# Mutating a minibinder against an archaeal elongation factor-like protein

The target is a translation elongation factor-like protein from a Micrarchaeota archaeon, possibly just one domain of it.

Target sequence: MAKVLVGEVDHVFGKLNVAALKLKGELKVGDRISIENKEGTTVVQETITSMQVVHKPVEVAQAGDDITIKVAGKVHAGNLVYKITEG

Starting binder sequence: DAGIDVRLFGYPDGGSEEVELAAARLEGTEYEAILLFIFDPETGTYLVITDLFRVDRDEDDDADYTHLATYRERLPDKEDARVAAMLRRQIRLQ

Predicted starting complex, target first:
């Protein structure tokens, strides 16, 4: 299973189960992602169902964008975000 | 306001046509906010309900939230600078 680094968790709003991501590559609604902790262990694996910039949802986000996503598990700032490819 | 940078973030799938849910990080501080923007079509303005929290993070980046206050203010728009100014005033009351 191949993966491509697409970003990093910038901040976690734990009250909302929302992670703000700083993107380093393209991410689209429908992509599968894997978020890894500092040890390289996958802590979240899920399909992106929505992405948000403040005041509006977006379907595609690019490198350099600040976006938020819902996360189903506990993540932390500095965790790395990969897009799962060929899946 | 000196030393406080406010960043706003959307909440995915958290809103409707009249209602937006957002979060704010007040950079360099222990404060975070959850904001609800409610559009009033009769006046064309927004009622903004803000829950302000102090966030204590441990060495593993696990967070404990302490609710400090809930504020209600009416704003003419949701411009980021206006919302930031509102939040700066609210944290000064702490």
């Amino acid at each position: 299973m191949a993966k491509v680094l697409v970003g990093e968790v910038d901040h976690v709003f734990g009250k909302l189960n929302v992670a703000a991501l700083k993107l380093k590559g393209e991410l689209k609604v429908g992509d599968r992602i894997s978020i890894e902790n500092k040890e390289g262990t996958t802590v979240v694996q899920e399909t992106i169902t929505s992405m948000q910039v403040v005041h509006k949802p977006v379907e595609v986000a690019q490198a350099g964008d600040d976006i938020t996503i819902k996360v189903a598990g506990k993540v932390h700032a500095g965790n790395l975000v990969y897009k799962i490819t060929e899946g | 306001d000196a030393g406080i940078d406010v960043r706003l973030f959307g909440y995915p799938d958290g809103g409707s046509e009249e209602v937006e849910l957002a979060a704010a990080r007040l950079e360099g501080t222990e404060y975070e906010a959850i904001l609800l923007f409610i559009f009033d079509p009769e006046t064309g303005t927004y009622l903004v309900i803000t829950d302000l929290f102090r966030v204590d993070r441990d060495e593993d980046d696990d967070a404990d939230y302490t609710h400090l206050a809930t504020y209600r203010e009416r704003l003419p728009d949701k411009e980021d600078a206006r919302v930031a100014a509102m939040l700066r005033r609210q944290i000064r009351l702490q």

Every structure and outcome here is a computed prediction, not a laboratory measurement.

## 1. Binder positions 20, 53 and 60

This mutant changes glutamate 20 to leucine, phenylalanine 53 to glutamate and aspartate 60 to leucine. In the starting binder, Glu20 hydrogen-bonds to and rests against target His55, Phe53 lies against target Lys15, and the Asp60 backbone hydrogen-bonds to target His76. Would the mutant be predicted to bind less well than the parent sequence, meaning the best design so far?

Prediction: Yes, far less well, and the parent sequence stays. No reliable bound arrangement emerges. Losing the ring beside target Lys15 may matter, but the three effects cannot be separated.

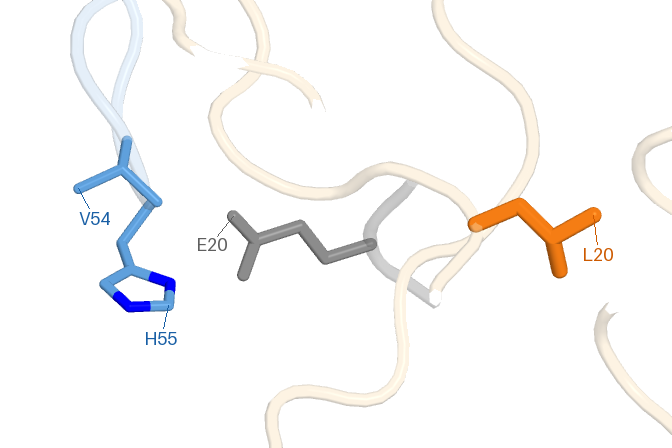
Glutamate 20 to leucine, overlaid on the parent's pose near target Val54 and His55, with the old side chain gray, the new one orange and target residues blue. Throughout, dashed lines are the polar contacts of just the one model drawn; the text goes by what most predictions agree on, which may be fewer bonds.

## 2. Binder position 32

Glu32, in the binder's third strand, hydrogen-bonds to target His11 and touches target Phe13. Is changing glutamate 32 to aspartate likely to make the binder stickier?

Prediction: No, likely unchanged, so the mutation is not kept. Asp32 preserves both interactions and also nestles against target His11. Either length of acidic side chain seems able to reach this histidine.

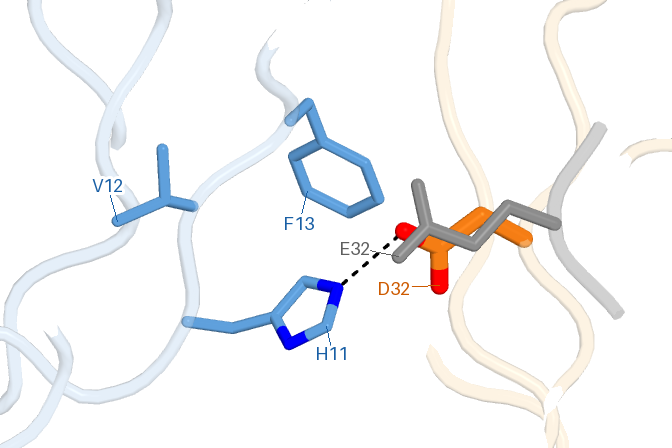
Glutamate 32 to aspartate beside target His11, Val12 and Phe13.

## 3. Binder position 20

Glu20, in the binder's second strand, hydrogen-bonds to both the backbone and side chain of target His55. Is changing glutamate 20 to aspartate expected to increase affinity?

Prediction: No, a decrease is expected, and the parent sequence stays. The mutant's placement on the target is uncertain. A shorter acid may fall short of target His55 while offering little nonpolar surface in compensation.

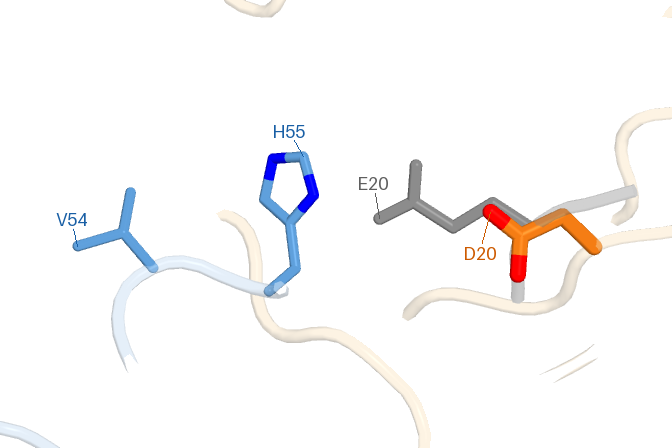
Glutamate 20 to aspartate near target Val54 and His55.

## 4. Binder position 10

Gly10, in the binder's first strand, makes a backbone hydrogen bond to target Thr68. Is changing glycine 10 to phenylalanine a predicted gain, loss or wash?

Prediction: A large loss, so Gly10 stays. There is no trustworthy complex to inspect. Glycine lets a backbone approach closely, and a bulky ring here probably pushes the strand away from the target.

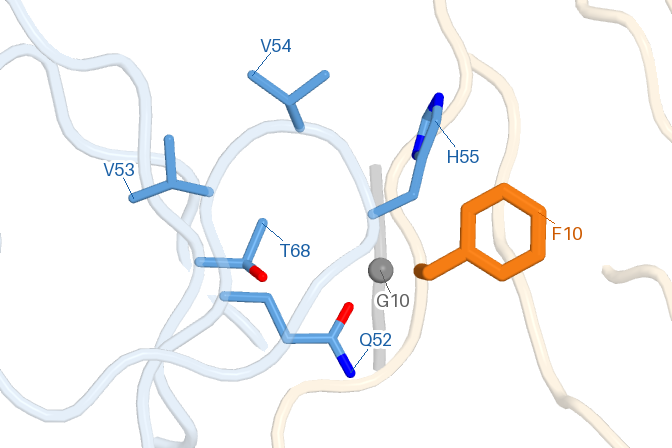
Glycine 10 to phenylalanine near target Gln52, Val53, Val54, His55 and Thr68.

## 5. Binder position 29

Thr29, in the binder's third strand, has no consistent contact with the target. What is changing threonine 29 to valine predicted to do to binding?

Prediction: It strengthens binding, and this mutant becomes the parent sequence. Val29 makes no lasting contact either, but the interface shifts. Binder Leu21 now meets target Phe13 and Leu16, and binder Tyr11 hydrogen-bonds to target Lys70. Binder Arg7 loses its salt bridge to target Asp66, while binder Glu20 and Arg25 lose hydrogen bonds to the target's His55 backbone and His11, respectively. Valine suits strands and may settle the fold, though the contacts do not reveal how it acts.

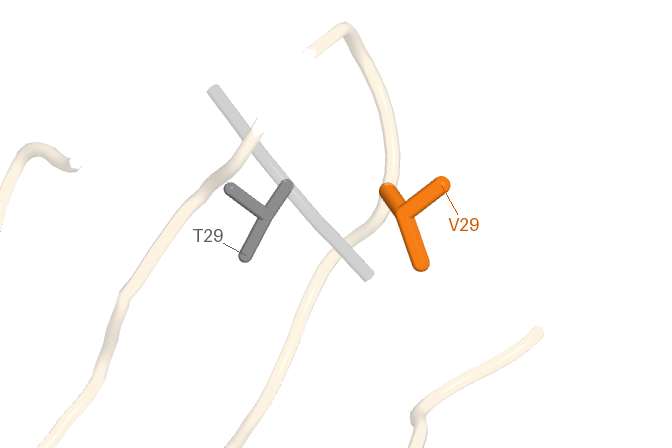
Threonine 29 to valine, with the old binder overlaid on the new pose and no target residue near enough to draw.

## 6. Binder positions 20, 30 and 32

The mutations are glutamate 20 to aspartate, glutamate 30 to histidine and glutamate 32 to methionine. Glu20 hydrogen-bonds to target His55, Glu30 grazes target His11, and Glu32 hydrogen-bonds to that same His11 and touches target Phe13. Do these changes reduce predicted affinity?

Prediction: Yes, greatly, and none is kept. The binder finds no convincing position on the target. Asp20 was already unfavorable alone, and methionine is a poor substitute for a hydrogen-bonding acid, so interactions with both target histidines may suffer.

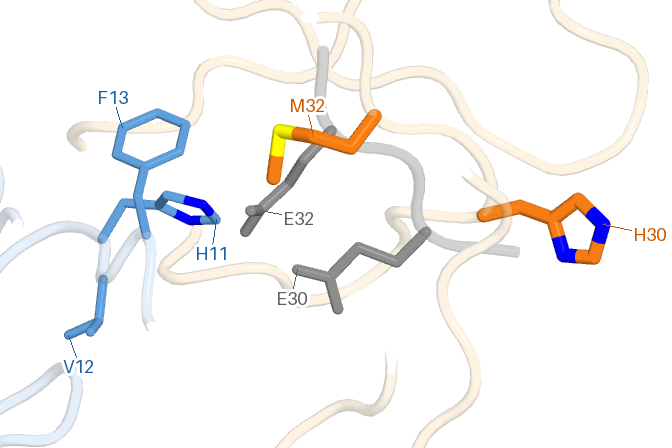
Glutamate 32 to methionine and glutamate 30 to histidine, overlaid on the parent's pose near target His11, Val12 and Phe13.

## 7. Binder position 11

Tyr11, in a binder loop, lies against target Leu16, Val18 and Lys70 and hydrogen-bonds to the lysine. Would changing tyrosine 11 to arginine give weaker predicted binding?

Prediction: Yes, weaker, so Tyr11 stays. Arg11 gives up those contacts and makes only a backbone hydrogen bond to target Gln52, while binder Asp13 gains a hydrogen bond to target Ser50. A flexible, positive side chain probably suits a greasy patch beside a lysine poorly.

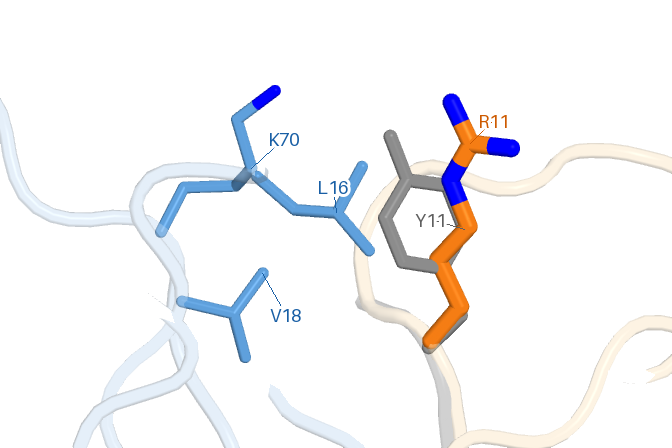
Tyrosine 11 to arginine beside target Leu16, Val18 and Lys70.

## 8. Binder positions 9, 61 and 78

This mutant changes phenylalanine 9 to asparagine, aspartate 61 to glutamate and lysine 78 to arginine. Phe9, in the first strand, sits against target Phe13, Ala20 and Thr68. Asp61 and Lys78 only brush target His76 and His55, respectively. Is the mutant likely to be stickier?

Prediction: No, likely less sticky, and the parent sequence stays. Asn9 still touches target Phe13 and Thr68 but misses Ala20, and binder Leu21 loses target Leu16. Glu61 gains packing and a backbone hydrogen bond with target His76, binder Arg7 meets target His11, and Arg78 has no stable partner. Lost hydrophobic coverage at position 9 is a plausible cause, though it is not tested alone.

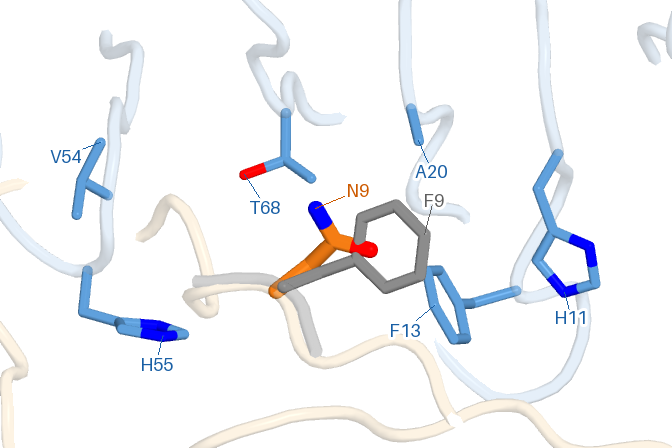
Phenylalanine 9 to asparagine among target His11, Phe13, Ala20, Val54, His55 and Thr68.

## 9. Binder position 32

In the parent sequence that carries Val29, Glu32 still hydrogen-bonds to target His11 and touches target Phe13. Is changing glutamate 32 to aspartate expected to increase affinity here?

Prediction: No change is expected, and the mutation is not adopted. Asp32 makes the same contacts, again suggesting that the carboxylate matters more than its reach.

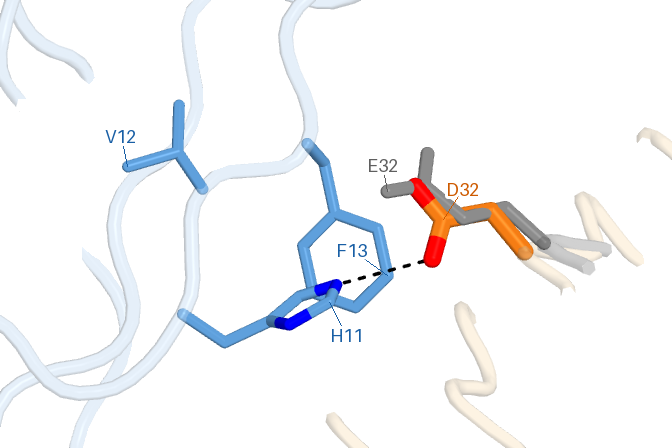
Glutamate 32 to aspartate next to target His11, Val12 and Phe13.

## 10. Binder positions 11, 14 and 16

The loop mutations are tyrosine 11 to leucine, glycine 14 to glutamate and serine 16 to proline. Tyr11 covers target Leu16, Val18 and Lys70, hydrogen-bonding to the last. Gly14 and Ser16 skim target Ser50 and Gln52, respectively. Is this a predicted gain, loss or wash?

Prediction: A loss, and the parent sequence stays. Leu11 makes only a backbone hydrogen bond to target Gln52, and Glu14 and Pro16 hold no contacts. New hydrogen bonds from binder Asp13 to target Ser50 and from the binder's Asp60 backbone to target His76 do not compensate. Leucine may be too small to replace the ring, although the other mutations could also distort the loop.

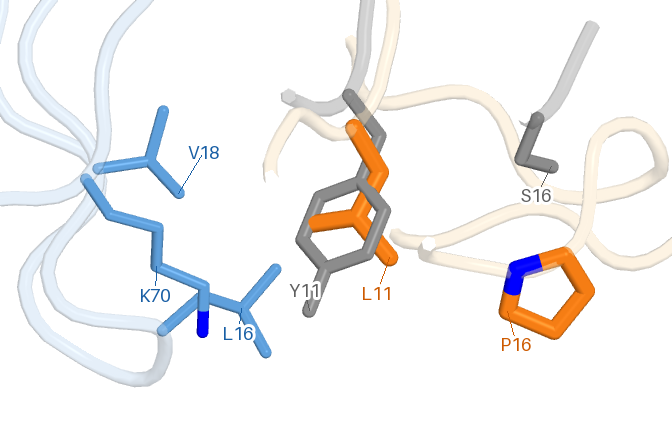
Tyrosine 11 to leucine and serine 16 to proline, with target Leu16, Val18 and Lys70.

## 11. Binder positions 11, 12 and 32

This mutant changes tyrosine 11 to phenylalanine, proline 12 to leucine and glutamate 32 to aspartate. Tyr11 and Glu32 have the contacts described above, and Pro12 tucks against target Val18, Thr68 and Ile69. What is the predicted effect on binding?

Prediction: Binding weakens, and none of the mutations is kept. Phe11 retains the ring's packing but has no hydrogen bond to target Lys70. Leu12 leaves the proline's site to lie against target Gln52, to which both new loop residues form backbone hydrogen bonds. Asp32 keeps its contacts and is neutral alone, which points to the lost hydroxyl, the lost proline or both.

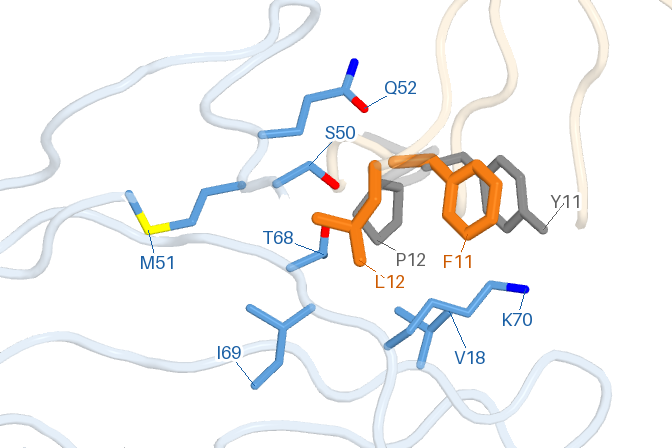
Tyrosine 11 to phenylalanine and proline 12 to leucine among target Val18, Ser50, Gln52, Thr68, Ile69 and Lys70.

## 12. Binder positions 12, 14 and 65

The mutations are proline 12 to arginine, glycine 14 to asparagine and tyrosine 65 to arginine. Pro12 fits against target Val18, Thr68 and Ile69, and Gly14 grazes target Ser50. Tyr65, in the fifth strand, rests on target Gly14 and Lys15 and hydrogen-bonds to that glycine's backbone. Do these changes reduce predicted affinity?

Prediction: Yes, sharply, and the parent sequence stays. Arg12 shifts to target Gln52, and Asn14 has no persistent contact. Arg65 still touches target Lys15 but hydrogen-bonds to the target's Val12 backbone instead. Binder Tyr11 loses target Leu16 and Lys70, and binder Ala23 loses target Phe13. Proline may be needed to position its neighbor, and added positive charge near target lysines could also contribute.

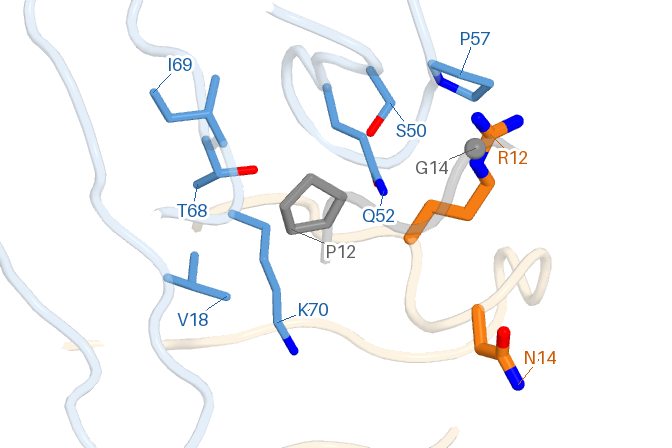
Proline 12 to arginine and glycine 14 to asparagine near target Val18, Ser50, Gln52, Thr68, Ile69 and Lys70.

## 13. Binder positions 20, 32 and 53

This mutant changes glutamate 20 to leucine, glutamate 32 to aspartate and phenylalanine 53 to tyrosine. Glu20 hydrogen-bonds to target His55, Glu32 engages target His11 and Phe13, and Phe53, in the fourth strand, lies against target Lys15. Would the mutant be predicted to bind less well?

Prediction: No, it would bind better, and it becomes the parent sequence with all three mutations. Leu20 trades the hydrogen bond for packing against target Val54 and His55, while Asp32 and Tyr53 preserve their predecessors' contacts. The new nonpolar contact is a plausible source of the gain, but Tyr53 may contribute too. Leu20 also appears in mutant 1, so that loss may reflect its accompanying mutations or the earlier parent sequence.

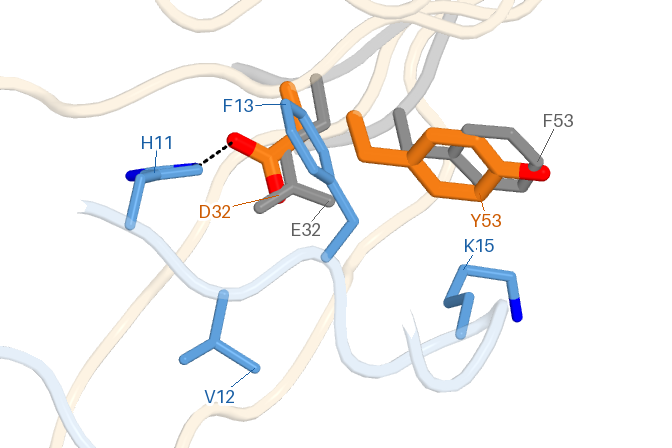
Glutamate 32 to aspartate and phenylalanine 53 to tyrosine, with target His11, Val12, Phe13 and Lys15.

## 14. Binder position 78

Lys78, in a binder loop, makes only glancing contact with target His55. Is changing lysine 78 to arginine likely to make the binder stickier?

Prediction: No, likely unchanged, so Lys78 stays. Arg78 makes no regular contact, and binder Arg7 comes near the similarly charged target Lys22 without evident cost. This peripheral position seems to accept either basic residue.

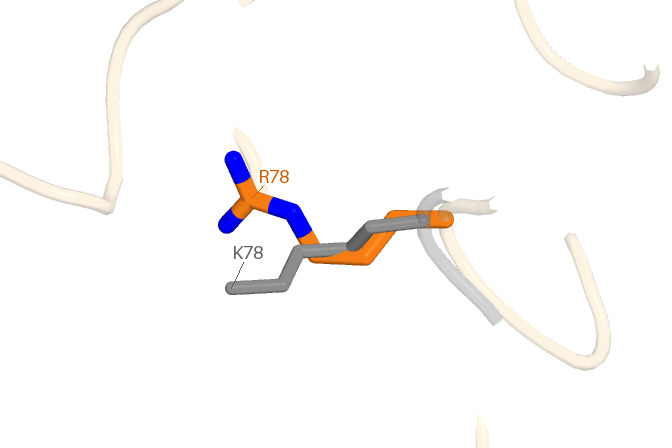
Lysine 78 to arginine, with no target residue near enough to draw.

## 15. Binder positions 5, 14 and 79

The mutations are aspartate 5 to glutamate in the first strand, and glycine 14 to proline and glutamate 79 to aspartate in loops. None of the old residues consistently touches the target. Is affinity expected to increase?

Prediction: No, a decrease is expected, and the parent sequence stays. The new residues also lack lasting contacts. Binder Leu20 loses target Val54, although binder Tyr11 gains a backbone hydrogen bond to target Gln52 and binder Asp13 a salt bridge to target Lys70. Proline may restrict a loop that needs glycine's flexibility, but its effect is not isolated.

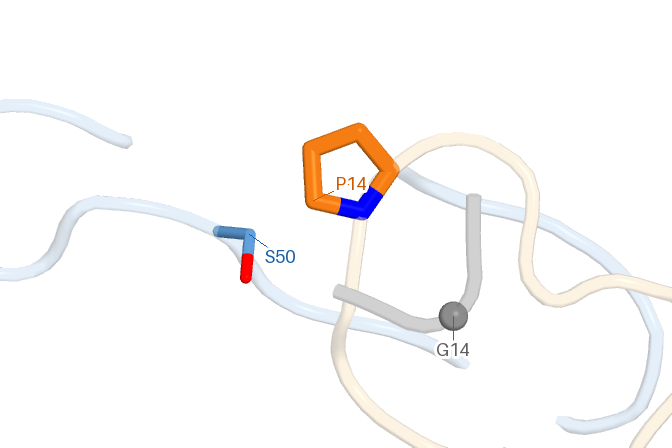
Glycine 14 to proline near target Ser50, with the old binder overlaid on the new pose.

## 16. Binder position 18

Glu18, in the binder's second strand, has no stable partner on the target. Is changing glutamate 18 to serine a predicted gain, loss or wash?

Prediction: A wash, so Glu18 stays. Ser18 has no partner either, suggesting that the interface does not depend on this charge.

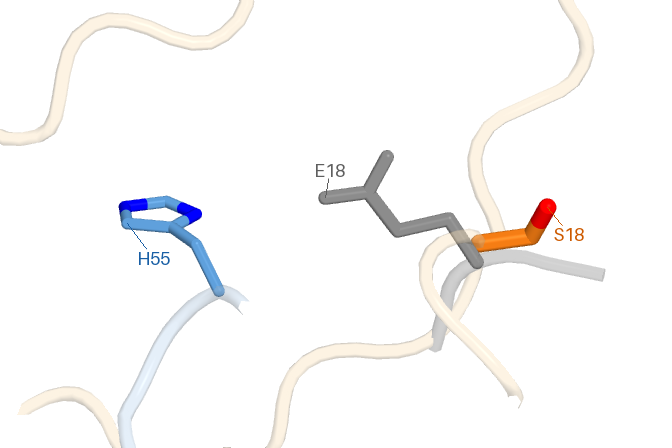
Glutamate 18 to serine, with target His55.

## 17. Binder position 26

Leu26, also in the second strand, makes no sustained target contact. What is changing leucine 26 to phenylalanine predicted to do to binding?

Prediction: Nothing notable; binding holds steady and Leu26 stays. Phe26 does not engage the target, so its extra bulk presumably adds nothing to the interface.

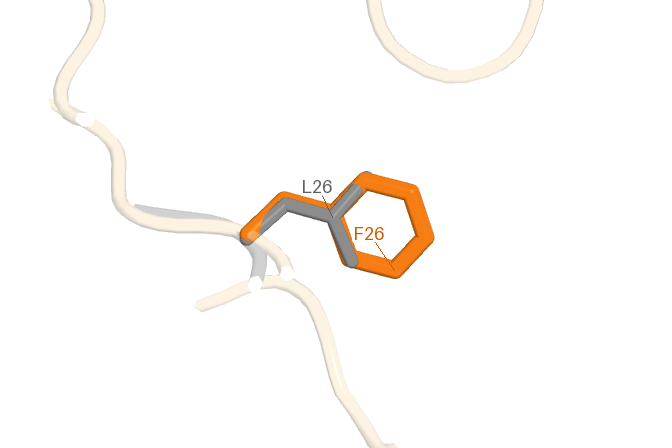
Leucine 26 to phenylalanine, with no target residue near enough to draw.

## The best design

Mutant 13 is the best overall, carrying glutamate 20 to leucine, threonine 29 to valine, glutamate 32 to aspartate and phenylalanine 53 to tyrosine. It is predicted to bind far better than the starting binder, with a confidently modelled interface.

Final binder sequence: DAGIDVRLFGYPDGGSEEVLLAAARLEGVEYDAILLFIFDPETGTYLVITDLYRVDRDEDDDADYTHLATYRERLPDKEDARVAAMLRRQIRLQ

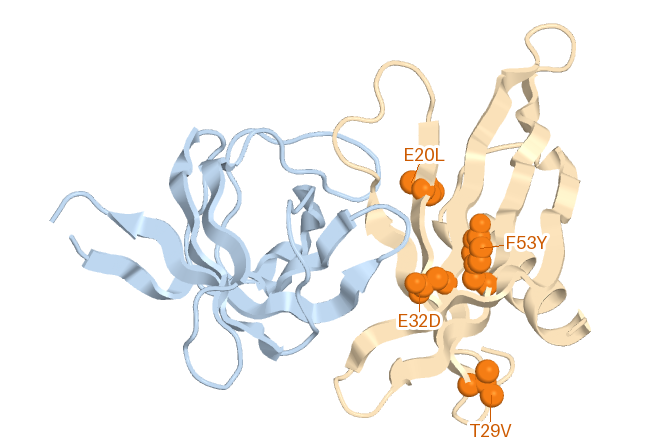
The final complex, with the target pale blue, the binder pale orange and side chains that differ from the start as orange spheres.

## What this target wants from a binder

The predictions favor nonpolar coverage of target Phe13, Leu16, Val18 and Ala20, supplied chiefly by binder Phe9, Tyr11, Pro12 and Leu21. They favor tyrosine at binder position 11, whose ring packs and whose hydroxyl can bond to target Lys70. Around it, they favor Gly10 close to target Thr68 and a loop that retains Pro12 and Gly14, although those two are only changed alongside other mutations.

At the edges, the best design places Leu20 against target Val54 and His55, and aromatic rings at positions 53 and 65 against target Lys15. Binder acids meet the target's histidines: either glutamate or aspartate at 32 for His11, Asp80 for His55, and Asp62 for His76. Untested salt bridges join binder Arg7 to target Asp10 and binder Asp62 to target Lys74. Valine at binder position 29 is favored despite making no direct contact.

The predictions disfavor a bulky ring at binder position 10, arginine at 11 and aspartate at 20. Less certainly, they argue against replacing the rings at 9, 53 and 65 with polar or charged side chains, or removing the acid at 32.